A tryptophan in the loop just before a helix marks one edge of the binding site on this target, a putative MYB transcription factor family protein from seed plants (Spermatophyta). The binder is a 121-residue nanobody, and both chains are numbered sequentially. All structures are computed, and each reported effect rests on a prediction rather than a measurement.

Target: MVRPPCCDRLNVKRGLWTAEEDAKMLAHVSKHGTGNWTAVPKKAGLQRCGKSCRLRWTNYLRPDLKHDSFTPKKRK

Starting binder: QVQLQESGGGLVQPGGSLRLSCAASGRIDGVAFYSWFRQAPGKEREFVAVALWDSDRAFYADSVQGRFTVSRDDAKNTVYLQMNSLKPEDTAVYYCAITKRYSDDRLISYWGQGTQVTVSA

This is the structural model for those sequences.
């Protein structure tokens, strides 16, 4: 997916998220909640923009996301 | 794909310790990280800890930092949560999860059935 230009600031990483970045997100949300996505990169120690952090949490990391037998997600 | 079986829960007094086990079976290739969550009655499931599969890095909720430790025994395909200095507030059903990478950076998580930990005052 092409990221929006607002994630093109200096020192903002692009591309695939790593397991360490995902783990930092899980720990951050536990401590601070899901408010104020703009502050997340600094507080979580991530080189991502706030929009990228929000999308990663919302689409992949939330603990209430479950494998759905009707989804096209692959099992391998 | 991955089946998880938790054990080690029980009743313990405040200040006590427990070690939870989570035995994994099935295909464990491509695992990105493993984690522990807990859920008290009437509350949402809460993050406890996460550890990277391919390194020694682990991260903890503030409420358990310094008291809980995650570890893994590769020979047994088992992950652990060592819980020390337990408090009544730690009372919950504890769940382990293993999260695999299955495409570019897409994730799928497998969850255990949970094990009850009760810390009675």
């Amino acid at each position: 997916m092409v990221r929006p230009p607002c994630c093109d600031r200096l020192n903002v990483k692009r591309g695939l998220w790593t397991a360490e970045e995902d783990a930092k997100m899980l720990a951050h949300v536990s401590k601070h909640g899901t408010g104020n996505w703009t502050a997340v990169p600094k507080k979580a120690g991530l080189q991502r923009c706030g929009k990228s952090c929000r999308l990663r949490w919302t689409n992949y990391l939330r603990p209430d996301l479950k494998h759905d037998s009707f989804t096209p997600k692959k099992r391998k | 794909q991955v089946q998880l079986q938790e054990s080690g829960g029980g009743l313990v007094q405040p200040g006590g310790s427990l070690r939870l086990s989570c035995a994994a079976s099935g295909r464990i290739d491509g695992v990105a990280f493993y984690s522990w969550f807990r859920q008290a009655p009437g509350k949402e499931r809460e993050f406890v800890a996460v550890a990277l599969w391919d390194s020694d890095r682990a991260f903890y909720a503030d409420s358990v930092q310094g008291r809980f430790t995650v570890s893994r025994d590769d020979a047994k395909n088992t992950v652990y949560l060592q819980m020390n200095s337990l408090k009544p507030e730690d009372t919950a059903v504890y769940y382990c999860a293993i999260t695999k990478r299955y495409s570019d950076d897409r994730l799928i998580s497998y969850w255990g059935q949970g094990t009850q930990v009760t810390v009675s005052a």

The tryptophan is target W17. Beside it, a helix presents A19, E20, D22, A23, L26 and A27, covered by binder F33, F47, V50, L52, R57 and F59. The binder's CDR3 reaches W17 and a second helix bearing R56 and Y60, while framework F37 and W111 rest on target P63. Each mutant is made from, and compared with, the best design so far, called the template.

## Mutant 1: Y102W

There is reason to expect that Y102W makes binding weaker. Binder Y102, in CDR3, lies against target K73 and K74, and the tryptophan version yields no reliable complex. The larger ring may fit poorly beside these lysines. The starting design remains the template.

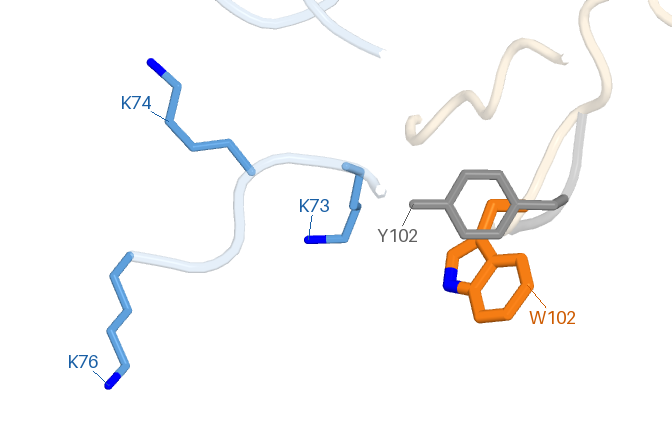
Y102W near target K73, K74 and K76, with the old side chain gray, the new one orange and target residues blue. Each close-up shows one of several predicted models, with close polar atoms joined by dashes; the description keeps to bonds found in a majority of the models.

## Mutant 2: F33I + D104E

Under the F33I + D104E variant, interaction with the target is predicted to be essentially unaffected. The nanobody docks differently: CDR1 residue 33 leaves target D22 and L26 for S30 and W57, and CDR3 residue 104 loses L16. The new contacts may offset the old, and neither substitution is kept.

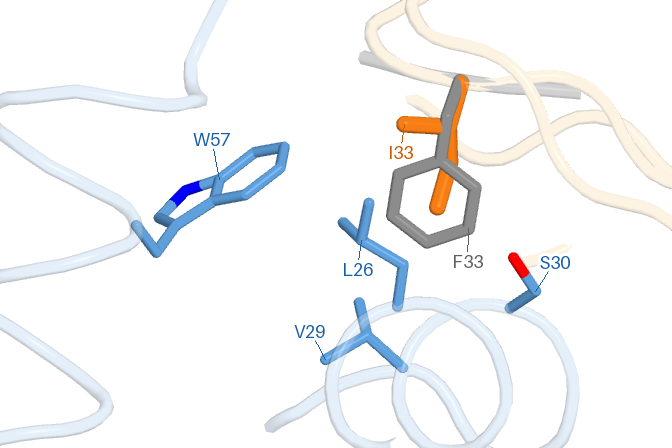
F33I with target L26, V29, S30 and W57, the old binder laid onto the new pose.

## Mutant 3: F33L + L107R + I108R + S109Y

Introducing F33L + L107R + I108R + S109Y raises predicted affinity. In CDR3, S109 has no steady contact, whereas Y109 lies against target L61 and hydrogen-bonds to its backbone. Residue 108 moves from target H67 to Y60, residue 107 trades R56 and Y60 for a slight touch on D68, and residue 33 moves to A19.

The binder shifts, losing the R101 hydrogen bond to target W17 and the contacts of D104 and D105 with L16. The tyrosine is a plausible source of the gain, but it is not isolated here. All four substitutions enter the template.

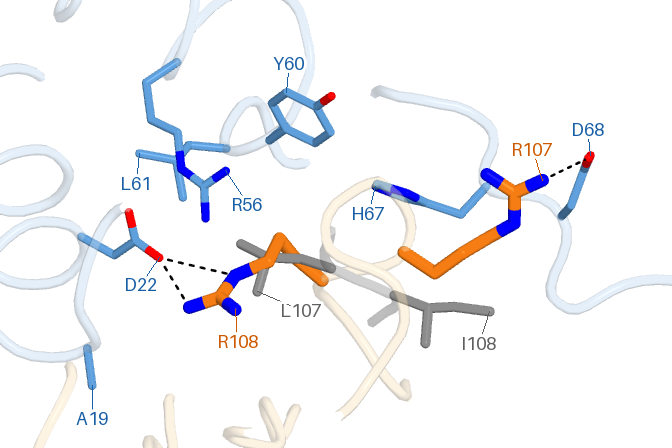
L107R and I108R with target D22, R56, Y60, L61, H67 and D68.

## Mutant 4: L33F

Under L33F, computed affinity holds roughly steady. The restored phenylalanine keeps leucine's contact with target A19 and adds D22, to no evident benefit. Either hydrophobic side chain appears to fit, and L33 stays.

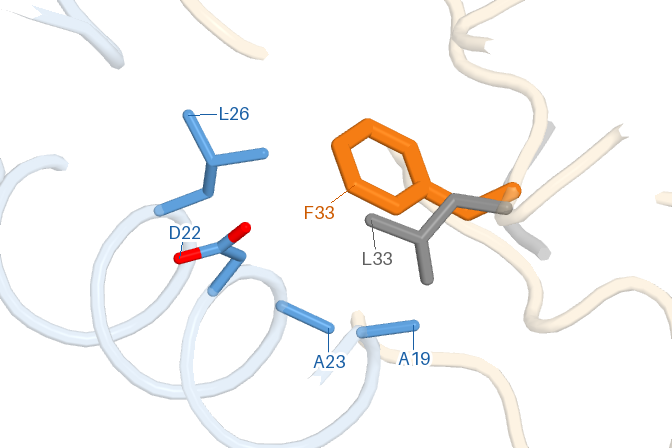
L33F with target A19, D22, A23 and L26.

## Mutant 5: L52R + R57N + R106M + R108Y

There is reason to expect that L52R + R57N + R106M + R108Y makes binding much weaker. In the template, CDR2 residues L52 and R57 meet target E20, by packing and a salt bridge respectively, while R106 and R108 lie against Y60. With both patches altered, no dependable pose emerges and no single substitution can be blamed. The set is discarded.

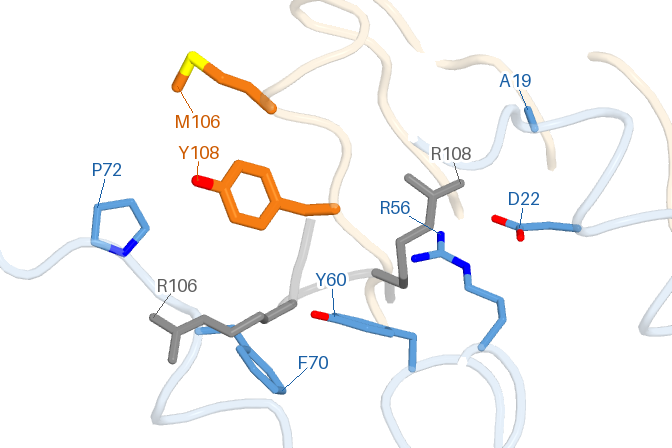
R108Y and R106M with target A19, D22, R56 and Y60.

## Mutant 6: Y109L

Under the Y109L variant, interaction is predicted to be disfavoured. Tyrosine provides both packing and a hydrogen bond at target L61, whereas leucine only grazes H67 in a shifted pose. Hydrophobicity alone seems insufficient here, and Y109 is retained.

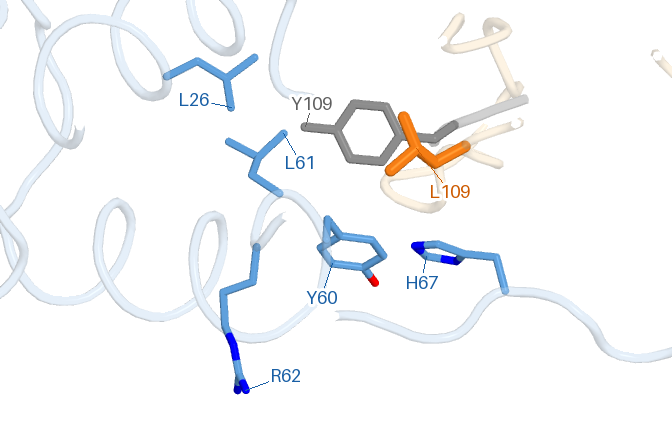
Y109L with target Y60, L61, R62 and H67.

## Mutant 7: R57E + D105E

Introducing R57E + D105E keeps modelled affinity about the same. The salt bridge to target E20 gives way to two neighbouring negative charges, while residue 105, without a steady partner in this template, now brushes Y60. The charge reversal costs surprisingly little, suggesting that the bridge contributes little, unless E105 compensates. The template stands.

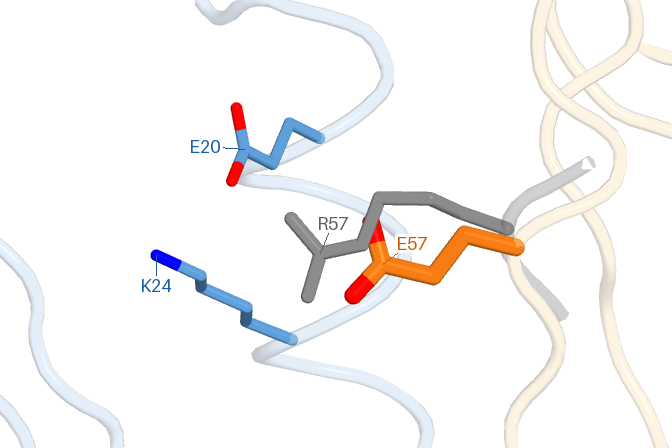
R57E with target E20 and K24.

## Mutant 8: V50Y + R57Y + F59N + R106V

Under V50Y + R57Y + F59N + R106V, predicted affinity goes down sharply. Binder V50 covers target A23 and L26, and F59 covers A23, K24 and A27. Tyrosine could crowd this alanine-rich face and asparagine leave it exposed, but the residues contacting E20 and Y60 change too. No credible complex forms, and nothing is kept.

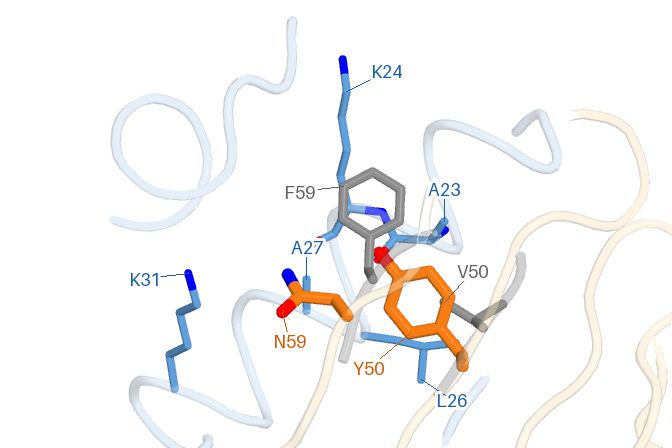
V50Y and F59N with target A23, K24, L26 and A27.

## Mutant 9: Y109H

There is reason to expect that Y109H makes binding weaker. Histidine gives up target L61 for H67 and hydrogen-bonds to the backbones of Y60 and H67, while binder D105 gains contacts with L16, W17 and R56. These additions do not explain the decline, though they suggest that tyrosine's fit against L61 is hard to replace. Y109 stays.

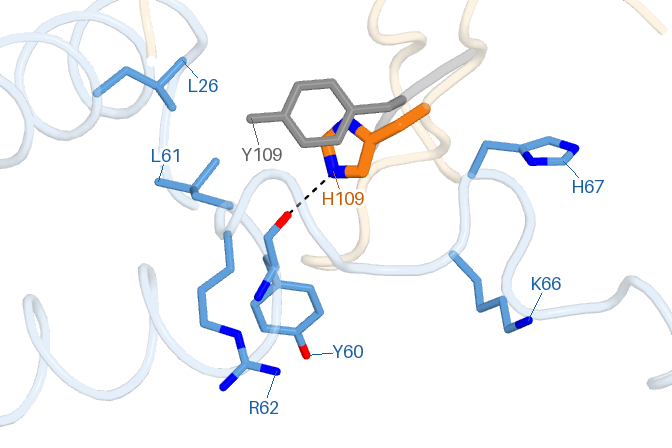
Y109H with target Y60, L61, R62 and H67.

## Mutant 10: F59I + R106S

Under the F59I + R106S variant, interaction is expected to be strongly disfavoured. The pair removes the flat ring over target A23, K24 and A27 and the long side chain against Y60. Either loss could explain why no convincing pose is found, and both are rejected.

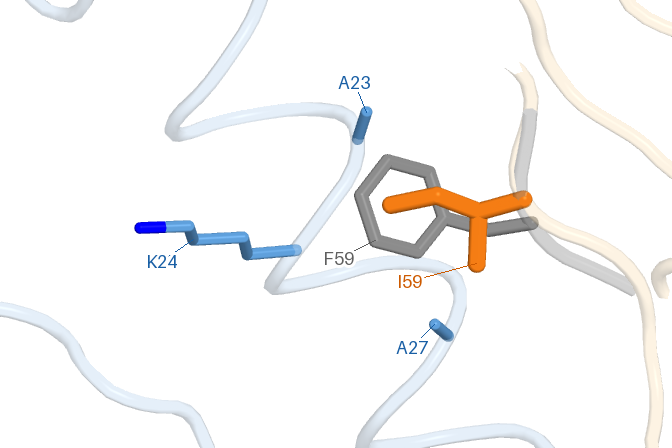
F59I with target A23, K24 and A27.

## Mutant 11: T99L + D104G

Introducing T99L + D104G raises computed affinity. Neither CDR3 position has a steady contact beforehand; afterwards, L99 just reaches target L61 and G104 still has none. The larger change is at binder D105, which now rests on L16 and W17 and hydrogen-bonds to the W17 backbone. Glycine may let the loop settle, although the two substitutions are not separated. Both join the template.

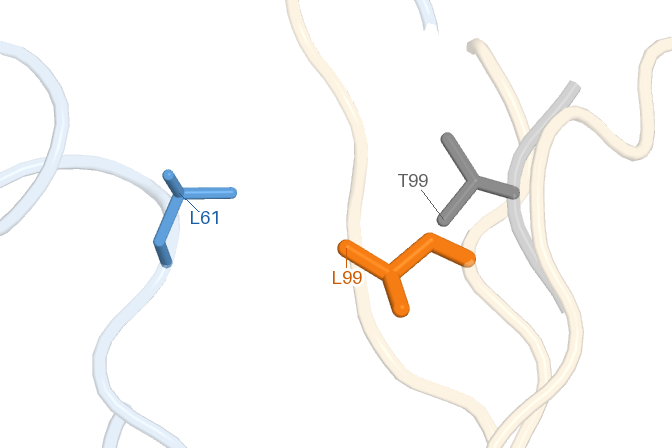
T99L with target L61.

## Mutant 12: A32V + D105Y + R106T + R107K

Under A32V + D105Y + R106T + R107K, predicted affinity drops steeply. Binder A32 only skims target A19, but the other three are closely engaged in the new template. D105 bonds to R56 and the W17 backbone, R106 hydrogen-bonds to Y60, and R107 contacts W17 and D22. Disrupting this polar network plausibly explains the lack of a reliable pose. The template is unchanged.

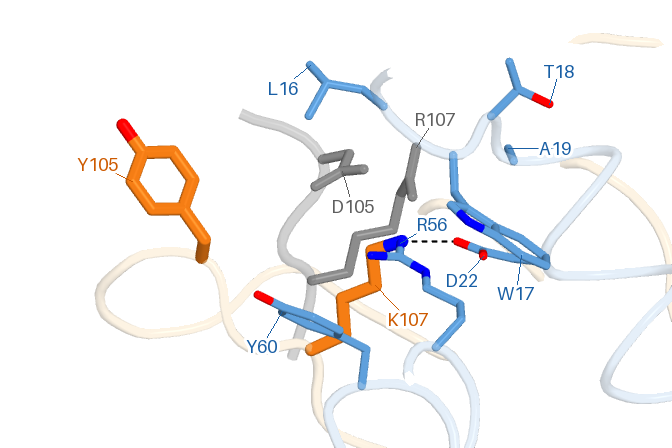
R107K and D105Y with target L16, W17, D22, R56 and Y60.

## Mutant 13: R107N + Y109E

There is reason to expect that R107N + Y109E makes binding far weaker. The pair removes a salt bridge to target D22 and a ring that now spans L61, R62 and P63, and no trustworthy complex results. Glutamate is the likelier cause, since milder replacements of Y109 already fare poorly, but it is not isolated. Neither is kept.

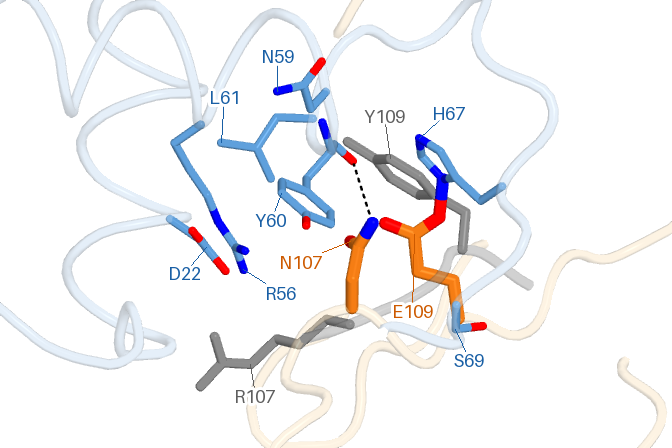
Y109E and R107N with target D22, R56, Y60 and L61.

## Mutant 14: L33P

Under the L33P variant, interaction is predicted to be heavily disfavoured. Proline still meets target A19, but the binder shifts: F47 loses A27, and D105 loses L16 and its hydrogen bond to W17. Proline restricts the backbone and lacks an amide hydrogen, so it may distort CDR1. L33 remains.

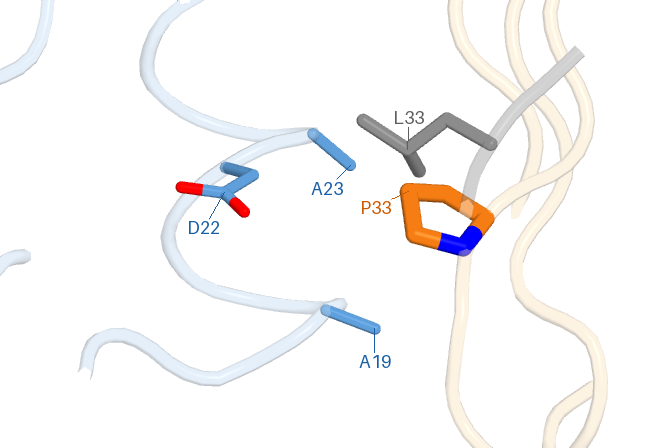
L33P with target A19, D22 and A23.

## Mutant 15: L52Y + R57K + Y102L + D105S

Introducing L52Y + R57K + Y102L + D105S greatly lowers modelled affinity. Lysine preserves the charge facing target E20, and Y102 has only a marginal contact with Y60 to lose. Suspicion therefore falls on the larger ring at A19 and E20, or on serine's inability to form a salt bridge with R56. With no dependable pose to distinguish them, the cause stays open. The set is dropped.

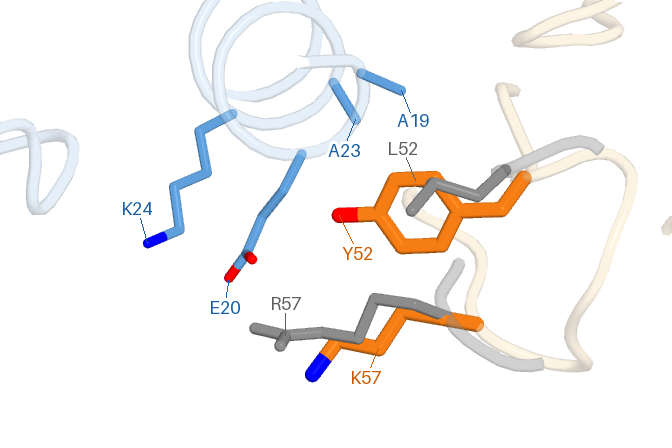
L52Y and R57K with target A19, E20, A23 and K24.

## Mutant 16: L52Q

Under L52Q, expected affinity goes down sharply. Leucine sits against target A19 and E20, and this single substitution leaves no credible complex. Glutamine is similar in size but polar, suggesting that the spot needs compact nonpolar packing. That would also fit the mutants carrying arginine or tyrosine here. L52 is retained.

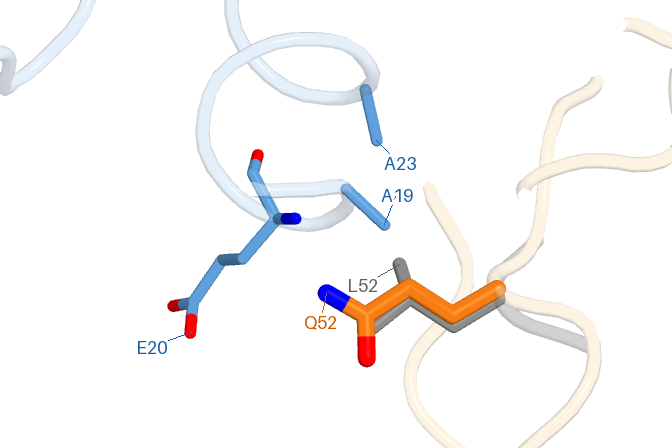
L52Q with target A19, E20 and A23.

## Mutant 17: R107V

There is reason to expect that R107V makes binding stronger. Arginine forms a salt bridge with target D22 and a hydrogen bond to the W17 backbone, but sits close to the like-charged R56. Valine only lightly touches D22, R56, Y60 and L61. Elsewhere, binder L33 gains A23 and R106 loses its hydrogen bond to Y60. Relief of repulsion and crowding may outweigh the lost bonds. V107 enters the template.

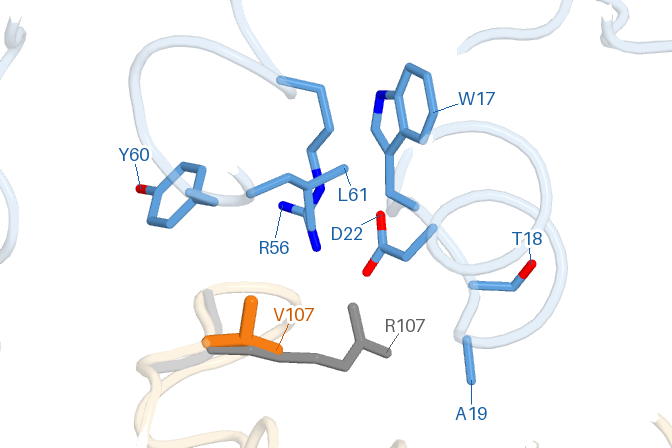
R107V with target W17, D22, R56, Y60 and L61.

## Mutant 18: L33I + L52S + R108K + Y109E

Under the L33I + L52S + R108K + Y109E variant, interaction is predicted to be strongly disfavoured, with no convincing pose. The template's L33 covers target A19, D22 and A23, and R108 lies on H67. The other two substitutions alter positions already shown to be sensitive, facing A19 and L61, and could account for the result. None is carried forward.

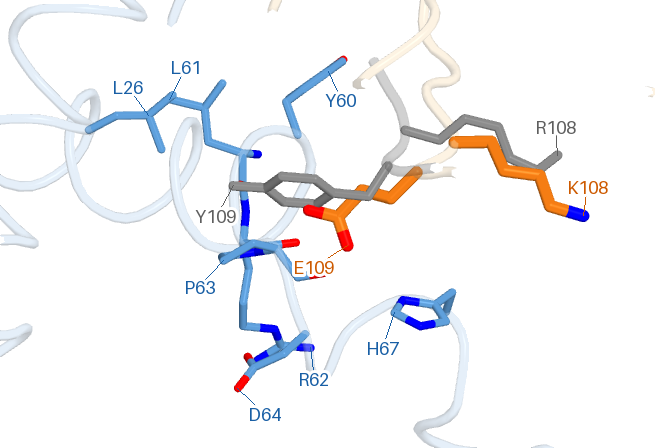
Y109E and R108K with target Y60, L61, R62, P63 and H67.

## Mutant 19: L33F + Y102N

Introducing L33F + Y102N lowers predicted affinity. F33 exchanges target A19 for L26, and N102 loses the faint touch on Y60. Binder A32, F37 and D105 each gain a contact, but D105 no longer packs against W17, R106 against Y60, or Y109 against R62. L33F alone is neutral in an earlier template, which points tentatively to Y102N. Neither is kept.

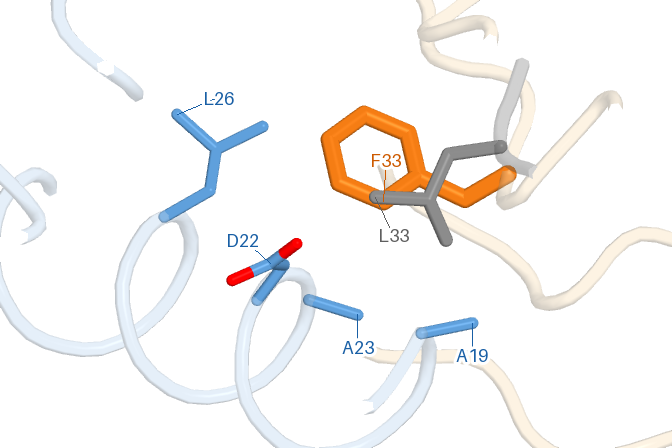
L33F with target A19, D22, A23 and L26.

## The final design and what the target wants

The best design is mutant 17, which differs from the start by F33L + T99L + D104G + R107V + I108R + S109Y. It is predicted to bind far better, with a confidently modelled interface.

Final binder: QVQLQESGGGLVQPGGSLRLSCAASGRIDGVALYSWFRQAPGKEREFVAVALWDSDRAFYADSVQGRFTVSRDDAKNTVYLQMNSLKPEDTAVYYCAILKRYSGDRVRYYWGQGTQVTVSA

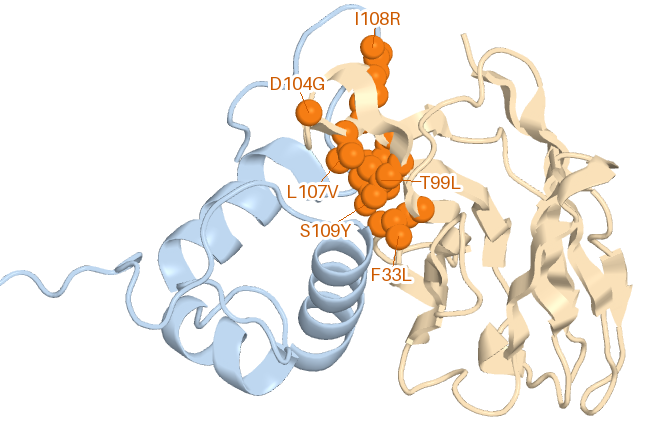
The final complex, with the target pale blue, the binder pale orange and side chains that differ from the start as orange spheres.

On the target helix from A19 to A27, the predictions favour nonpolar cover from binder L33, F47, V50, L52 and F59. The clearest case is leucine at 52, while position 33 accepts leucine or phenylalanine. The salt bridge from R57 to target E20 appears less important.

At target L61, R62 and P63, they favour tyrosine at binder 109, which combines broad packing with a hydrogen bond to the target backbone; F37 and W111 add contacts on P63. Near target R56, small, uncharged valine is preferred to arginine at 107, beside a D105 that pairs with R56 and bonds to the W17 backbone. L99 and G104 are favoured as a pair. Every mutant replacing F59 or R106, which lies on target Y60, fares badly, although neither is changed alone.

The predictions argue against proline at 33, glutamine at 52, tryptophan at 102, and leucine or histidine at 109. They also caution against judging a design by its hydrogen bonds and salt bridges alone: Y109H adds such bonds and fares worse, while R107V gives them up and fares better.